The site on Glutaredoxin 2 from an unclassified Nocardioides poses a mixed chemical problem: a helix and a neighbouring strand offer aliphatic side chains and backbone hydrogen-bonding groups, interspersed with mostly acidic charges. A binder has to cover the nonpolar surface while leaving polar groups paired or solvated. All structures and changes in binding described here are predictions, not measurements.

Target sequence: MPLIPPVHHSAGTPATGSQPAAAMRVTVVESEACHFCEDALAALSGFAQDHEFALDVVDIRSQTGQALVQRHRPSLTPLVLVDGEFFSQGRLPRRKFAKLLTARGLDG

Starting nanobody (VHH): EVQLVESGGGVVQPGGSLRLSCVASRIIDYLPLIAWYRQTPGNQRDWLATIRSNGGTYYADSVKGRFTVSRDNAKNTVYLQMNSLRPEDTALYYCRDLGRMYWGQGTLVTVSS

In silico complex, binder last:
């Protein structure tokens, strides 16, 4: 069995008190030809090696991407959201993201 | 329910090449964000490469130039081409659906003379 346990999206056991915490969801709203978007996705892929969170990528031109831009009004891409709330724009702040993982108990 | 199945692992000599495959068992047209990781015995998991549904790719510095991630949408498969293999590449290799947090079962690669 691998040393890193698999993450299950299914509900935990019906037994008392054993439900896992809700998974953190990170959303990256990206534009085309975006160096900072590539940097953010590489960094987040690396963070996911030891930390359990879901990662979505949304094209800024898509219906969902446009709705997120209208809501959050970023001046730079990528727009990064954590659980639907603004986290950053432009270059991903790695130290800030690492601190968030620690605060959420996701530092592995 | 989606499961990911890795295959293509085996024993190879240093300097050799190997291609790993990652196939989704049910929902095959939508592997939107797939990454490869590896784990050596007694060590933490290492991220290797990520591929998006549009074909965009990203690599860890440790494998850049030696490993290539790709996809074949007709086969709903993501590949990891590993070239110039070294003994330190010996590991259990996993694919992961980053959007759904699914892991594959792993496929073992051994690089030894």
């Amino acid at each position: 069995m691998p040393l890193i346990p698999p993450v299950h999206h299914s509900a935990g056991t019906p037994a008392t008190g054993s439900q896992p915490a809700a998974a953190m969801r990170v959303t990256v709203v990206e534009s085309e030809a975006c160096h900072f978007c590539e940097d953010a996705l590489a960094a987040l892929s690396g963070f996911a090696q030891d930390h359990e969170f879901a990662l979505d990528v949304v094209d800024i031109r898509s219906q969902t991407g446009q709705a997120l831009v209208q809501r959050h009004r970023p001046s730079l891409t990528p727009l990064v959201l954590v659980d639907g709330e603004f986290f950053s724009q432009g270059r991903l702040p790695r130290r800030k993201f690492a601190k968030l993982l620690t605060a959420r108990g996701l530092d592995g | 329910e989606v499961q990911l199945v890795e295959s293509g692992g085996g024993v190879v000599q240093p300097g050799g090449s190997l291609r790993l495959s990652c196939v989704a068992s049910r929902i095959i047209d939508y592997l939107p964000l797939i990454a490869w990781y590896r784990q050596t015995p007694g060590n933490q998991r290492d991220w290797l490469a990520t591929i998006r549904s549009n074909g965009g790719t990203y690599y860890a510095d440790s494998v850049k130039g030696r490993f290539t991630v790709s996809r074949d949408n007709a086969k709903n498969t993501v590949y990891l081409q590993m070239n110039s293999l070294r003994p330190e590449d010996t590991a259990l290799y996993y694919c992961r659906d980053l959007g759904r947090m699914y892991w594959g079962q792993g496929t073992l690669v051994t690089v030894s003379s």

Numbering runs sequentially along each chain, without an antibody scheme. Each mutant is made from, and compared with, the parent sequence, meaning the best design so far.

## R96Q+L98I

Checked in silico, R96Q+L98I looks like a large downgrade. In the binder's CDR3, Arg96 forms a salt bridge with target Glu52 and hydrogen-bonds to the backbone of target Ala48; Gln96 holds neither. Leu98 packs against target Leu55 and pairs with its backbone, whereas Ile98 meets target Ser45 in a shifted pose. New contacts with target Glu38 apparently cannot compensate.

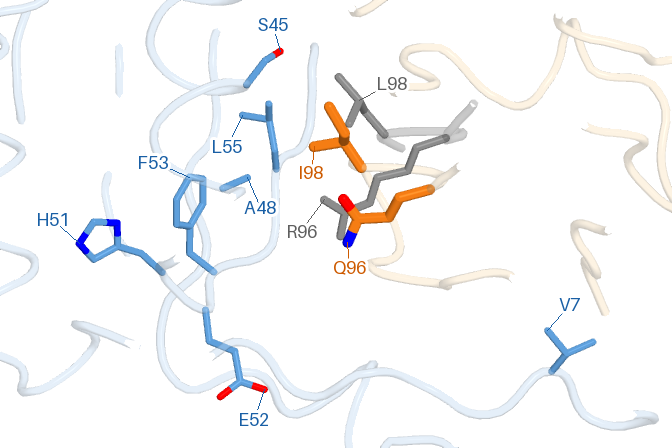
R96Q+L98I near target Ala48, Glu52 and Leu55, with old side chains gray, new ones orange and target residues blue. Throughout, dashed lines are the polar contacts of just the one model drawn; the discussion ignores those that don't recur across predictions.

## L33Y+G99D

With L33Y+G99D on the binder, predicted affinity falls sharply. Tyr33 in CDR1 keeps leucine's contacts with target Leu55 and Val57 and adds Leu41. Asp99 in CDR3 retains glycine's backbone bonds and gains a salt bridge to target Arg25, but sits close to target Asp56. Charge repulsion or the bulkier ring may outweigh the gains.

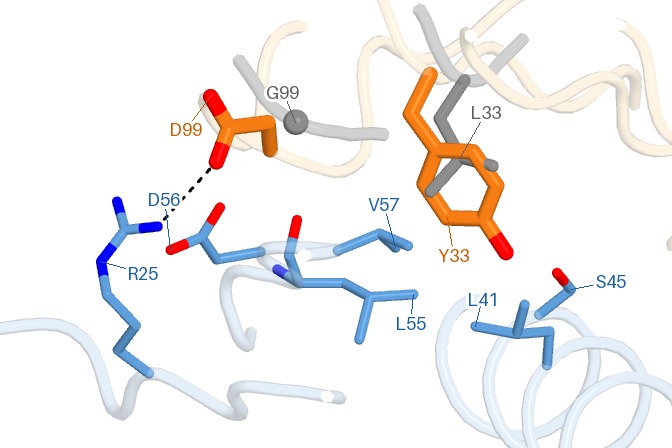
L33Y+G99D beside target Arg25, Leu41, Leu55, Asp56 and Val57.

## T50D+R52K

The binder carrying T50D+R52K is predicted to fall far short of the parent sequence. In the parent's CDR2, Thr50 hydrogen-bonds to target Ser45 and Arg52 pairs with target Glu30. The mutant cannot be placed reliably, so a penalty for bringing aspartate toward an acidic surface is only a guess.

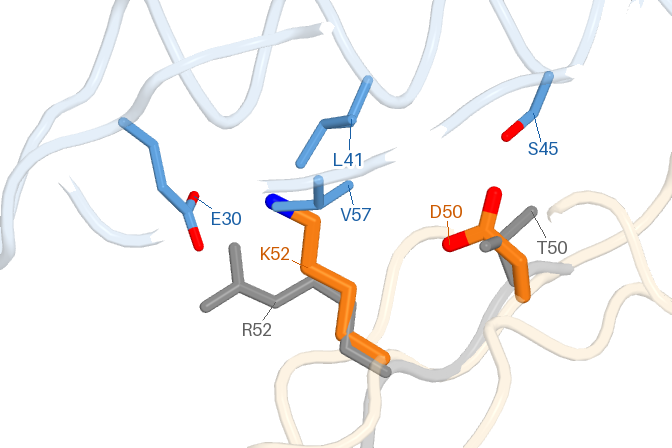
T50D+R52K laid onto the parent's pose, near target Glu30 and Ser45.

## L98K+Y102H

Against the target, L98K+Y102H makes for a far worse predicted binder. Lysine puts a charge where Leu98 lies against target Leu55, while Tyr102 in CDR3 has no stable contact to lose. Burying that charge could be costly, but no dependable pose is available to confirm it.

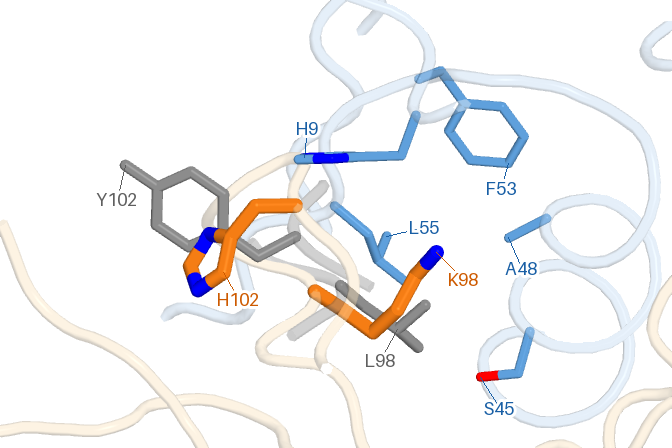
L98K+Y102H with target His9, Ser45, Ala48, Phe53 and Leu55.

## R100W+M101F

In silico, R100W+M101F looks like a downgrade. In CDR3, Trp100 reaches target His8, where Arg100 has no lasting partner. Phe101 keeps methionine's contacts with target Glu52, Phe53 and Ala54 but loses Ala23. The binder also shifts and its Arg96 loses the salt bridge to target Glu52, which may cost more than the added packing returns.

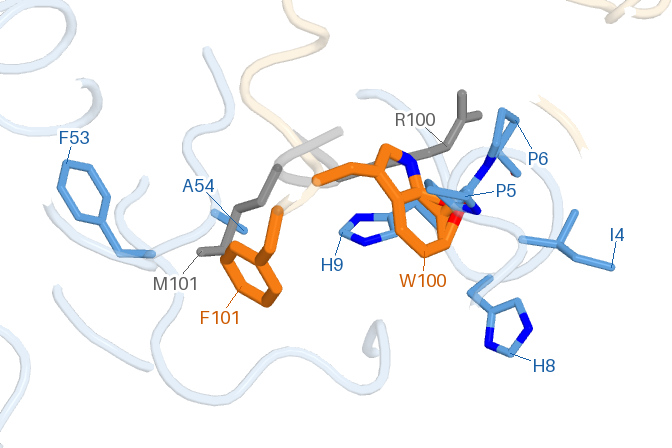
R100W+M101F near target His8, Phe53 and Ala54, with the old binder laid onto the new pose.

## T50F+G99S

With T50F+G99S, computed affinity decreases. Phe50 trades threonine's hydrogen bond to target Ser45 for packing against target Leu41. Ser99 bonds to target Asp56 and the Leu55 backbone but lacks glycine's bond to target Arg25. The lost polar contacts, or fitting a ring into threonine's space, could explain the decline.

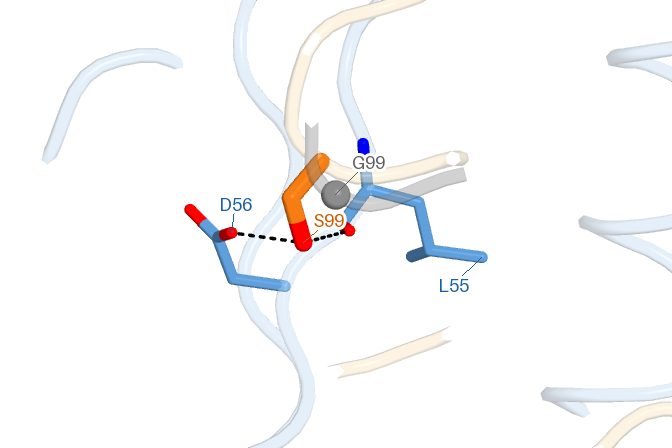
G99S beside target Leu55 and Asp56.

## L33R+L98I

The mutant carrying L33R+L98I greatly underperforms the parent sequence in modelled binding. Both original leucines touch target Leu55, and binder Leu33 also touches target Val57. A charge and a beta-branched side chain plausibly fit this nonpolar patch poorly, although the mutant's placement is too uncertain to tell.

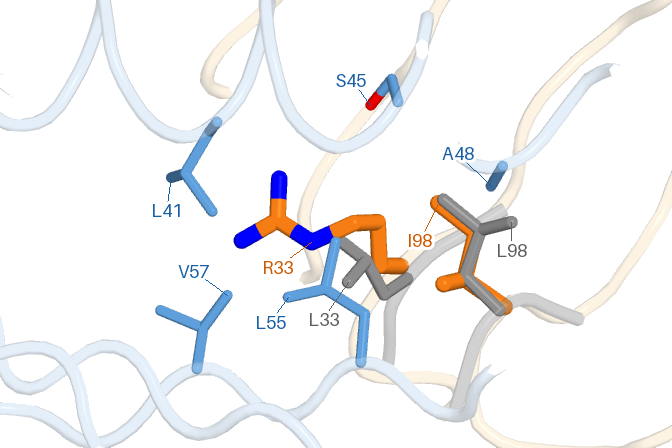
L33R+L98I laid onto the parent's pose, near target Leu41, Leu55 and Val57.

## D29Y+G99T

D29Y+G99T makes for a better predicted binder and becomes the parent sequence. Position 29 in CDR1 has no persistent contact as either residue. In a shifted pose, Thr99 hydrogen-bonds to the backbone of target Leu55, while glycine's bond to target Arg25 is gone. The contacts do not explain the gain; removing a negative charge or stiffening CDR3 might contribute.

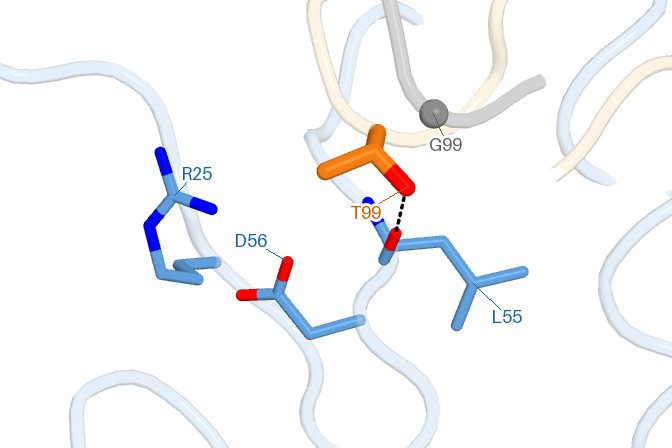
G99T with target Arg25, Leu55 and Asp56.

## M101W+Y102Q

Checked computationally, M101W+Y102Q looks like a major step down. Met101 spans target Ala23, Glu52, Phe53 and Ala54, but Trp101 keeps only Glu52. Gln102, replacing an unengaged tyrosine, just grazes target Gln19. Binder Arg96 loses its salt bridge and Thr99 its bond to target Leu55, suggesting that the large indole displaces CDR3.

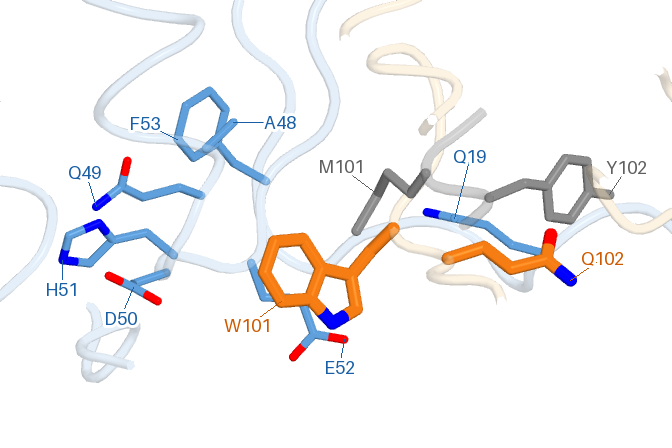
M101W+Y102Q near target Gln19, Glu52 and Phe53.

## M101R+Y102L

With M101R+Y102L, predicted affinity drops below that of the parent sequence. Arg101 retains target Phe53 and Ala54 but gives up methionine's contacts with Ala23 and Glu52, forming no salt bridge in exchange. Leu102, like the tyrosine, finds no regular partner. This patch seems to suit a flexible, uncharged chain.

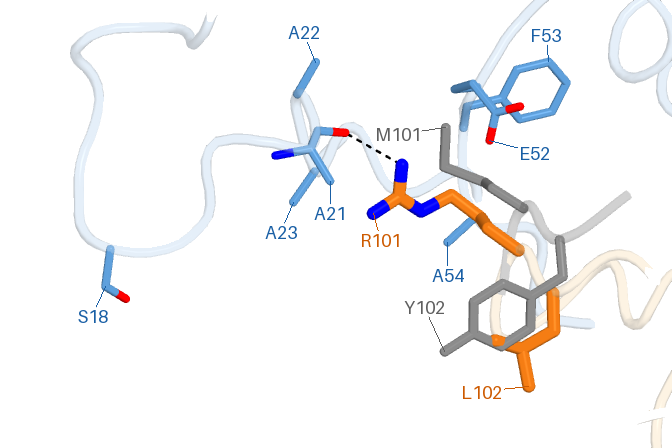
M101R+Y102L beside target Ala23, Glu52, Phe53 and Ala54.

## R96K+L98F

The binder carrying R96K+L98F underperforms the parent sequence in predicted binding. Lys96 preserves the salt bridge to target Glu52 but not arginine's bond to the target Ala48 backbone. Phe98 keeps leucine's contacts with target Ser45 and Leu55 and adds Ala48. Arginine's ability to serve two partners may matter, or the ring may push the binder into a poorer position.

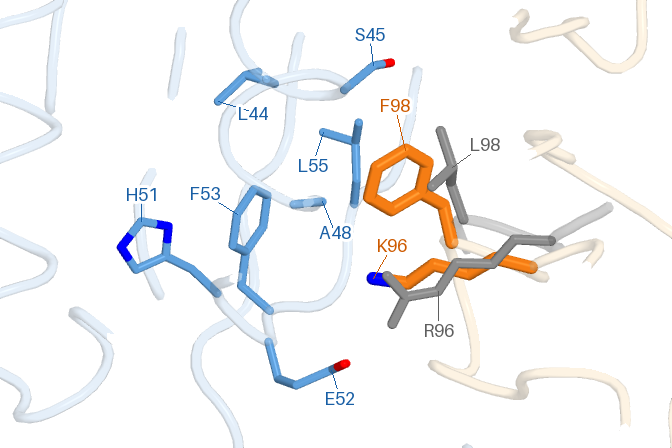
R96K+L98F with target Ser45, Ala48, Glu52 and Leu55.

## R52K+R100T

Against the target, R52K+R100T makes for a better modelled binder, and both replacements carry forward. Lys52 packs against target Glu30 and forms a salt bridge with it, just as arginine does. Neither Arg100 nor Thr100 engages the target steadily, so the contacts leave the improvement unexplained.

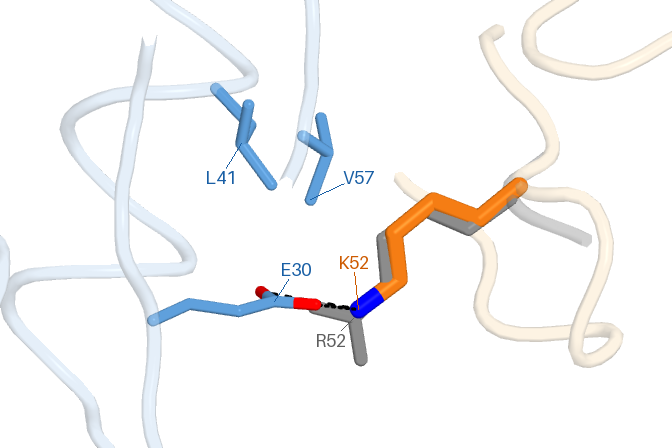
R52K near target Glu30, Leu41 and Val57.

## T50N+Y58R

In silico, T50N+Y58R looks like a severe downgrade. In the parent sequence, both CDR2 residues face the target's helix, Thr50 bonding to its Ser45 and Tyr58 resting on its Glu38 and Leu41. The mutant has no trustworthy pose, so disruption of this helix contact remains an inference.

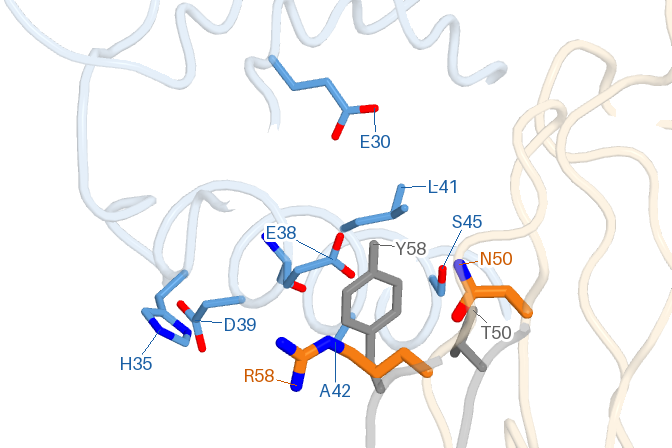
T50N+Y58R with target Glu38, Leu41, Ala42 and Ser45.

## Y29R+Y102M

With Y29R+Y102M, predicted affinity roughly matches that of the parent sequence, which is retained. Position 29 still has no consistent partner. In this parent, Tyr102 packs against target Thr13 and bonds to its backbone; Met102 does neither. That contact appears dispensable, unless the other replacement offsets its loss.

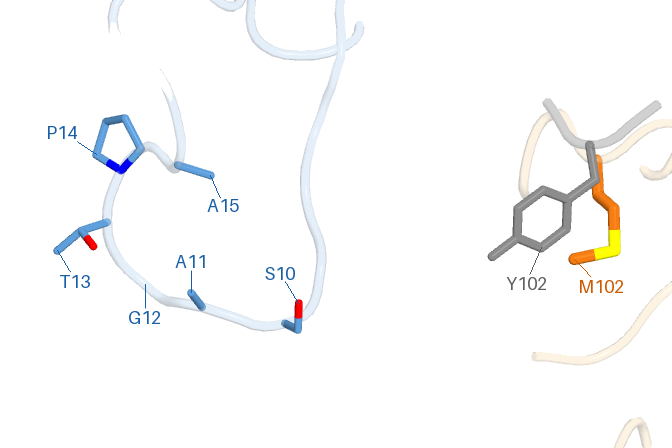
Y102M beside target Gly12, Thr13 and Pro14.

## K52R+T100I

The mutant carrying K52R+T100I is predicted to bind less well than the parent sequence. The pose moves, yet Arg52 makes lysine's contacts with target Glu30, and position 100 stays unengaged. Together with R52K+R100T, this suggests a preference for Lys52, Thr100 or both, without separating them.

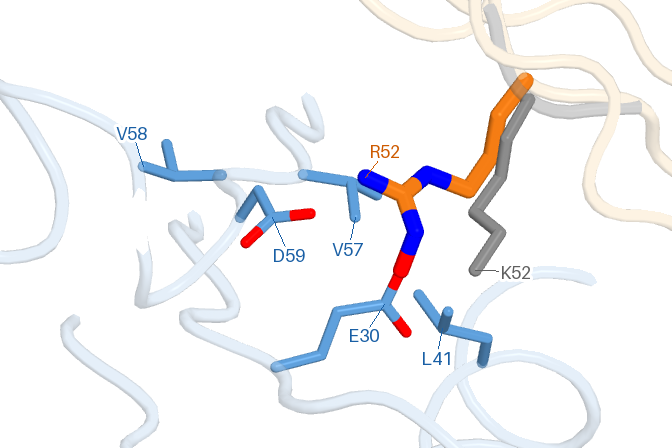
K52R near target Glu30, Leu41 and Asp59.

## L33F+Y58N

L33F+Y58N makes for a much weaker predicted binder. Phe33 touches target Leu55 and Val57 as leucine does, while Asn58 exchanges tyrosine's contacts with target Glu38 and Leu41 for Ala42 alone. Lost nonpolar cover on the helix, extra bulk at binder position 33, or both may be responsible.

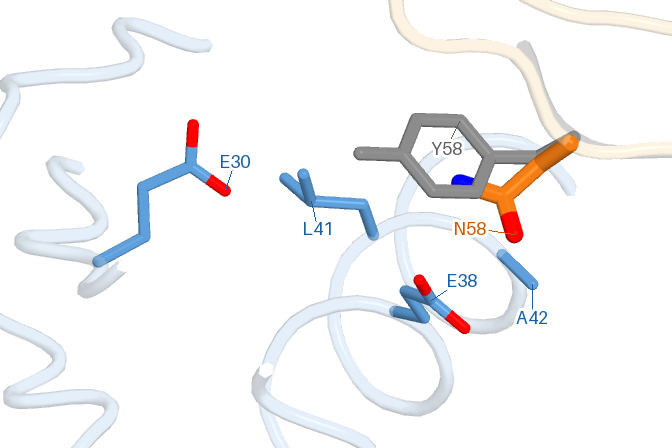
Y58N beside target Glu38, Leu41 and Ala42.

## P32N+Y58V

Checked in silico, P32N+Y58V looks like an upgrade, and both replacements are kept. Val58 holds tyrosine's contacts with target Glu38 and Leu41 and adds Ala42. The pose adjusts, bringing binder Leu33 and Thr50 against target Leu41. A smaller nonpolar side chain may let the helix sit closer. Position 32 has no stable contact before or after, though removing proline could reshape CDR1.

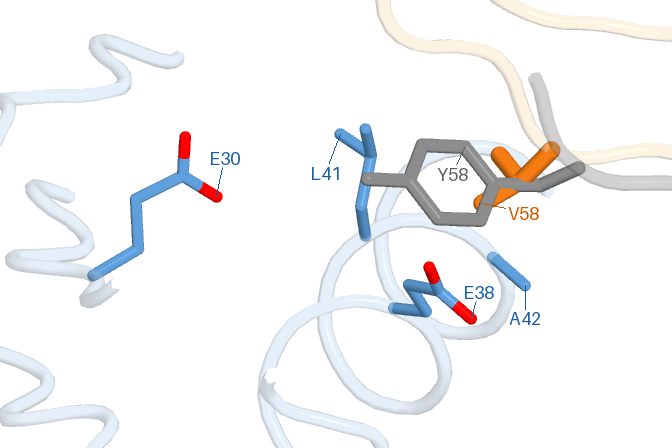
Y58V beside target Glu38, Leu41 and Ala42.

## The resulting design

The best design overall carries D29Y+P32N+R52K+Y58V+G99T+R100T. It is predicted to bind far better than the starting nanobody, and its interface is modelled with confidence.

Final sequence: EVQLVESGGGVVQPGGSLRLSCVASRIIYYLNLIAWYRQTPGNQRDWLATIKSNGGTVYADSVKGRFTVSRDNAKNTVYLQMNSLRPEDTALYYCRDLTTMYWGQGTLVTVSS

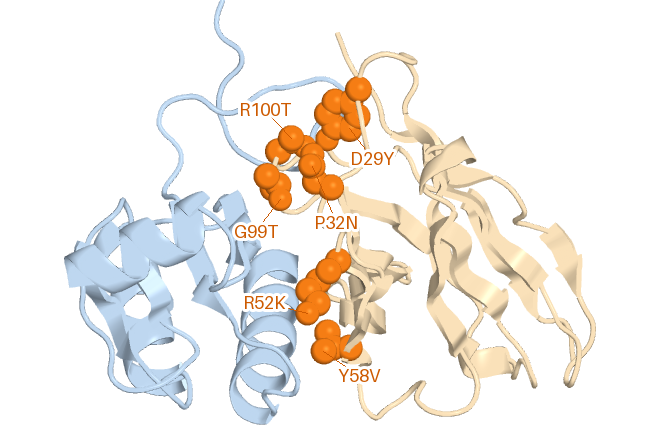
The final complex, with the target pale blue, the binder pale orange and side chains that differ from the start as orange spheres.

## What this target wants

The predictions favor moderately sized aliphatic side chains on the nonpolar surface. Binder Leu33 covers target Leu41, Leu55 and Val57; binder Val58 lies on the helix; and binder Met101 spreads over target Pro20 and Glu52 through Ala54. Binder Leu98 packs against target Leu55 and, along with Thr99, hydrogen-bonds to its backbone.

Around this core, they favor matched polar partners: binder Lys52 for target Glu30, binder Thr50 for target Ser45, and binder Arg96 for target Glu52 and the Ala48 backbone. The binder's framework residues Tyr37, Arg45 and Trp47, never varied, hold the target helix between Ala42 and Gln49.

Because replacements come in pairs, warnings about single positions are tentative. The predictions disfavor mutants with aromatic rings at binder positions 33, 50, 98 or 101, new charges at 33, 50, 58, 98, 99 or 101, or any tested replacement of Thr50, Arg96 or Leu98. Added contacts alone do not ensure better predicted binding.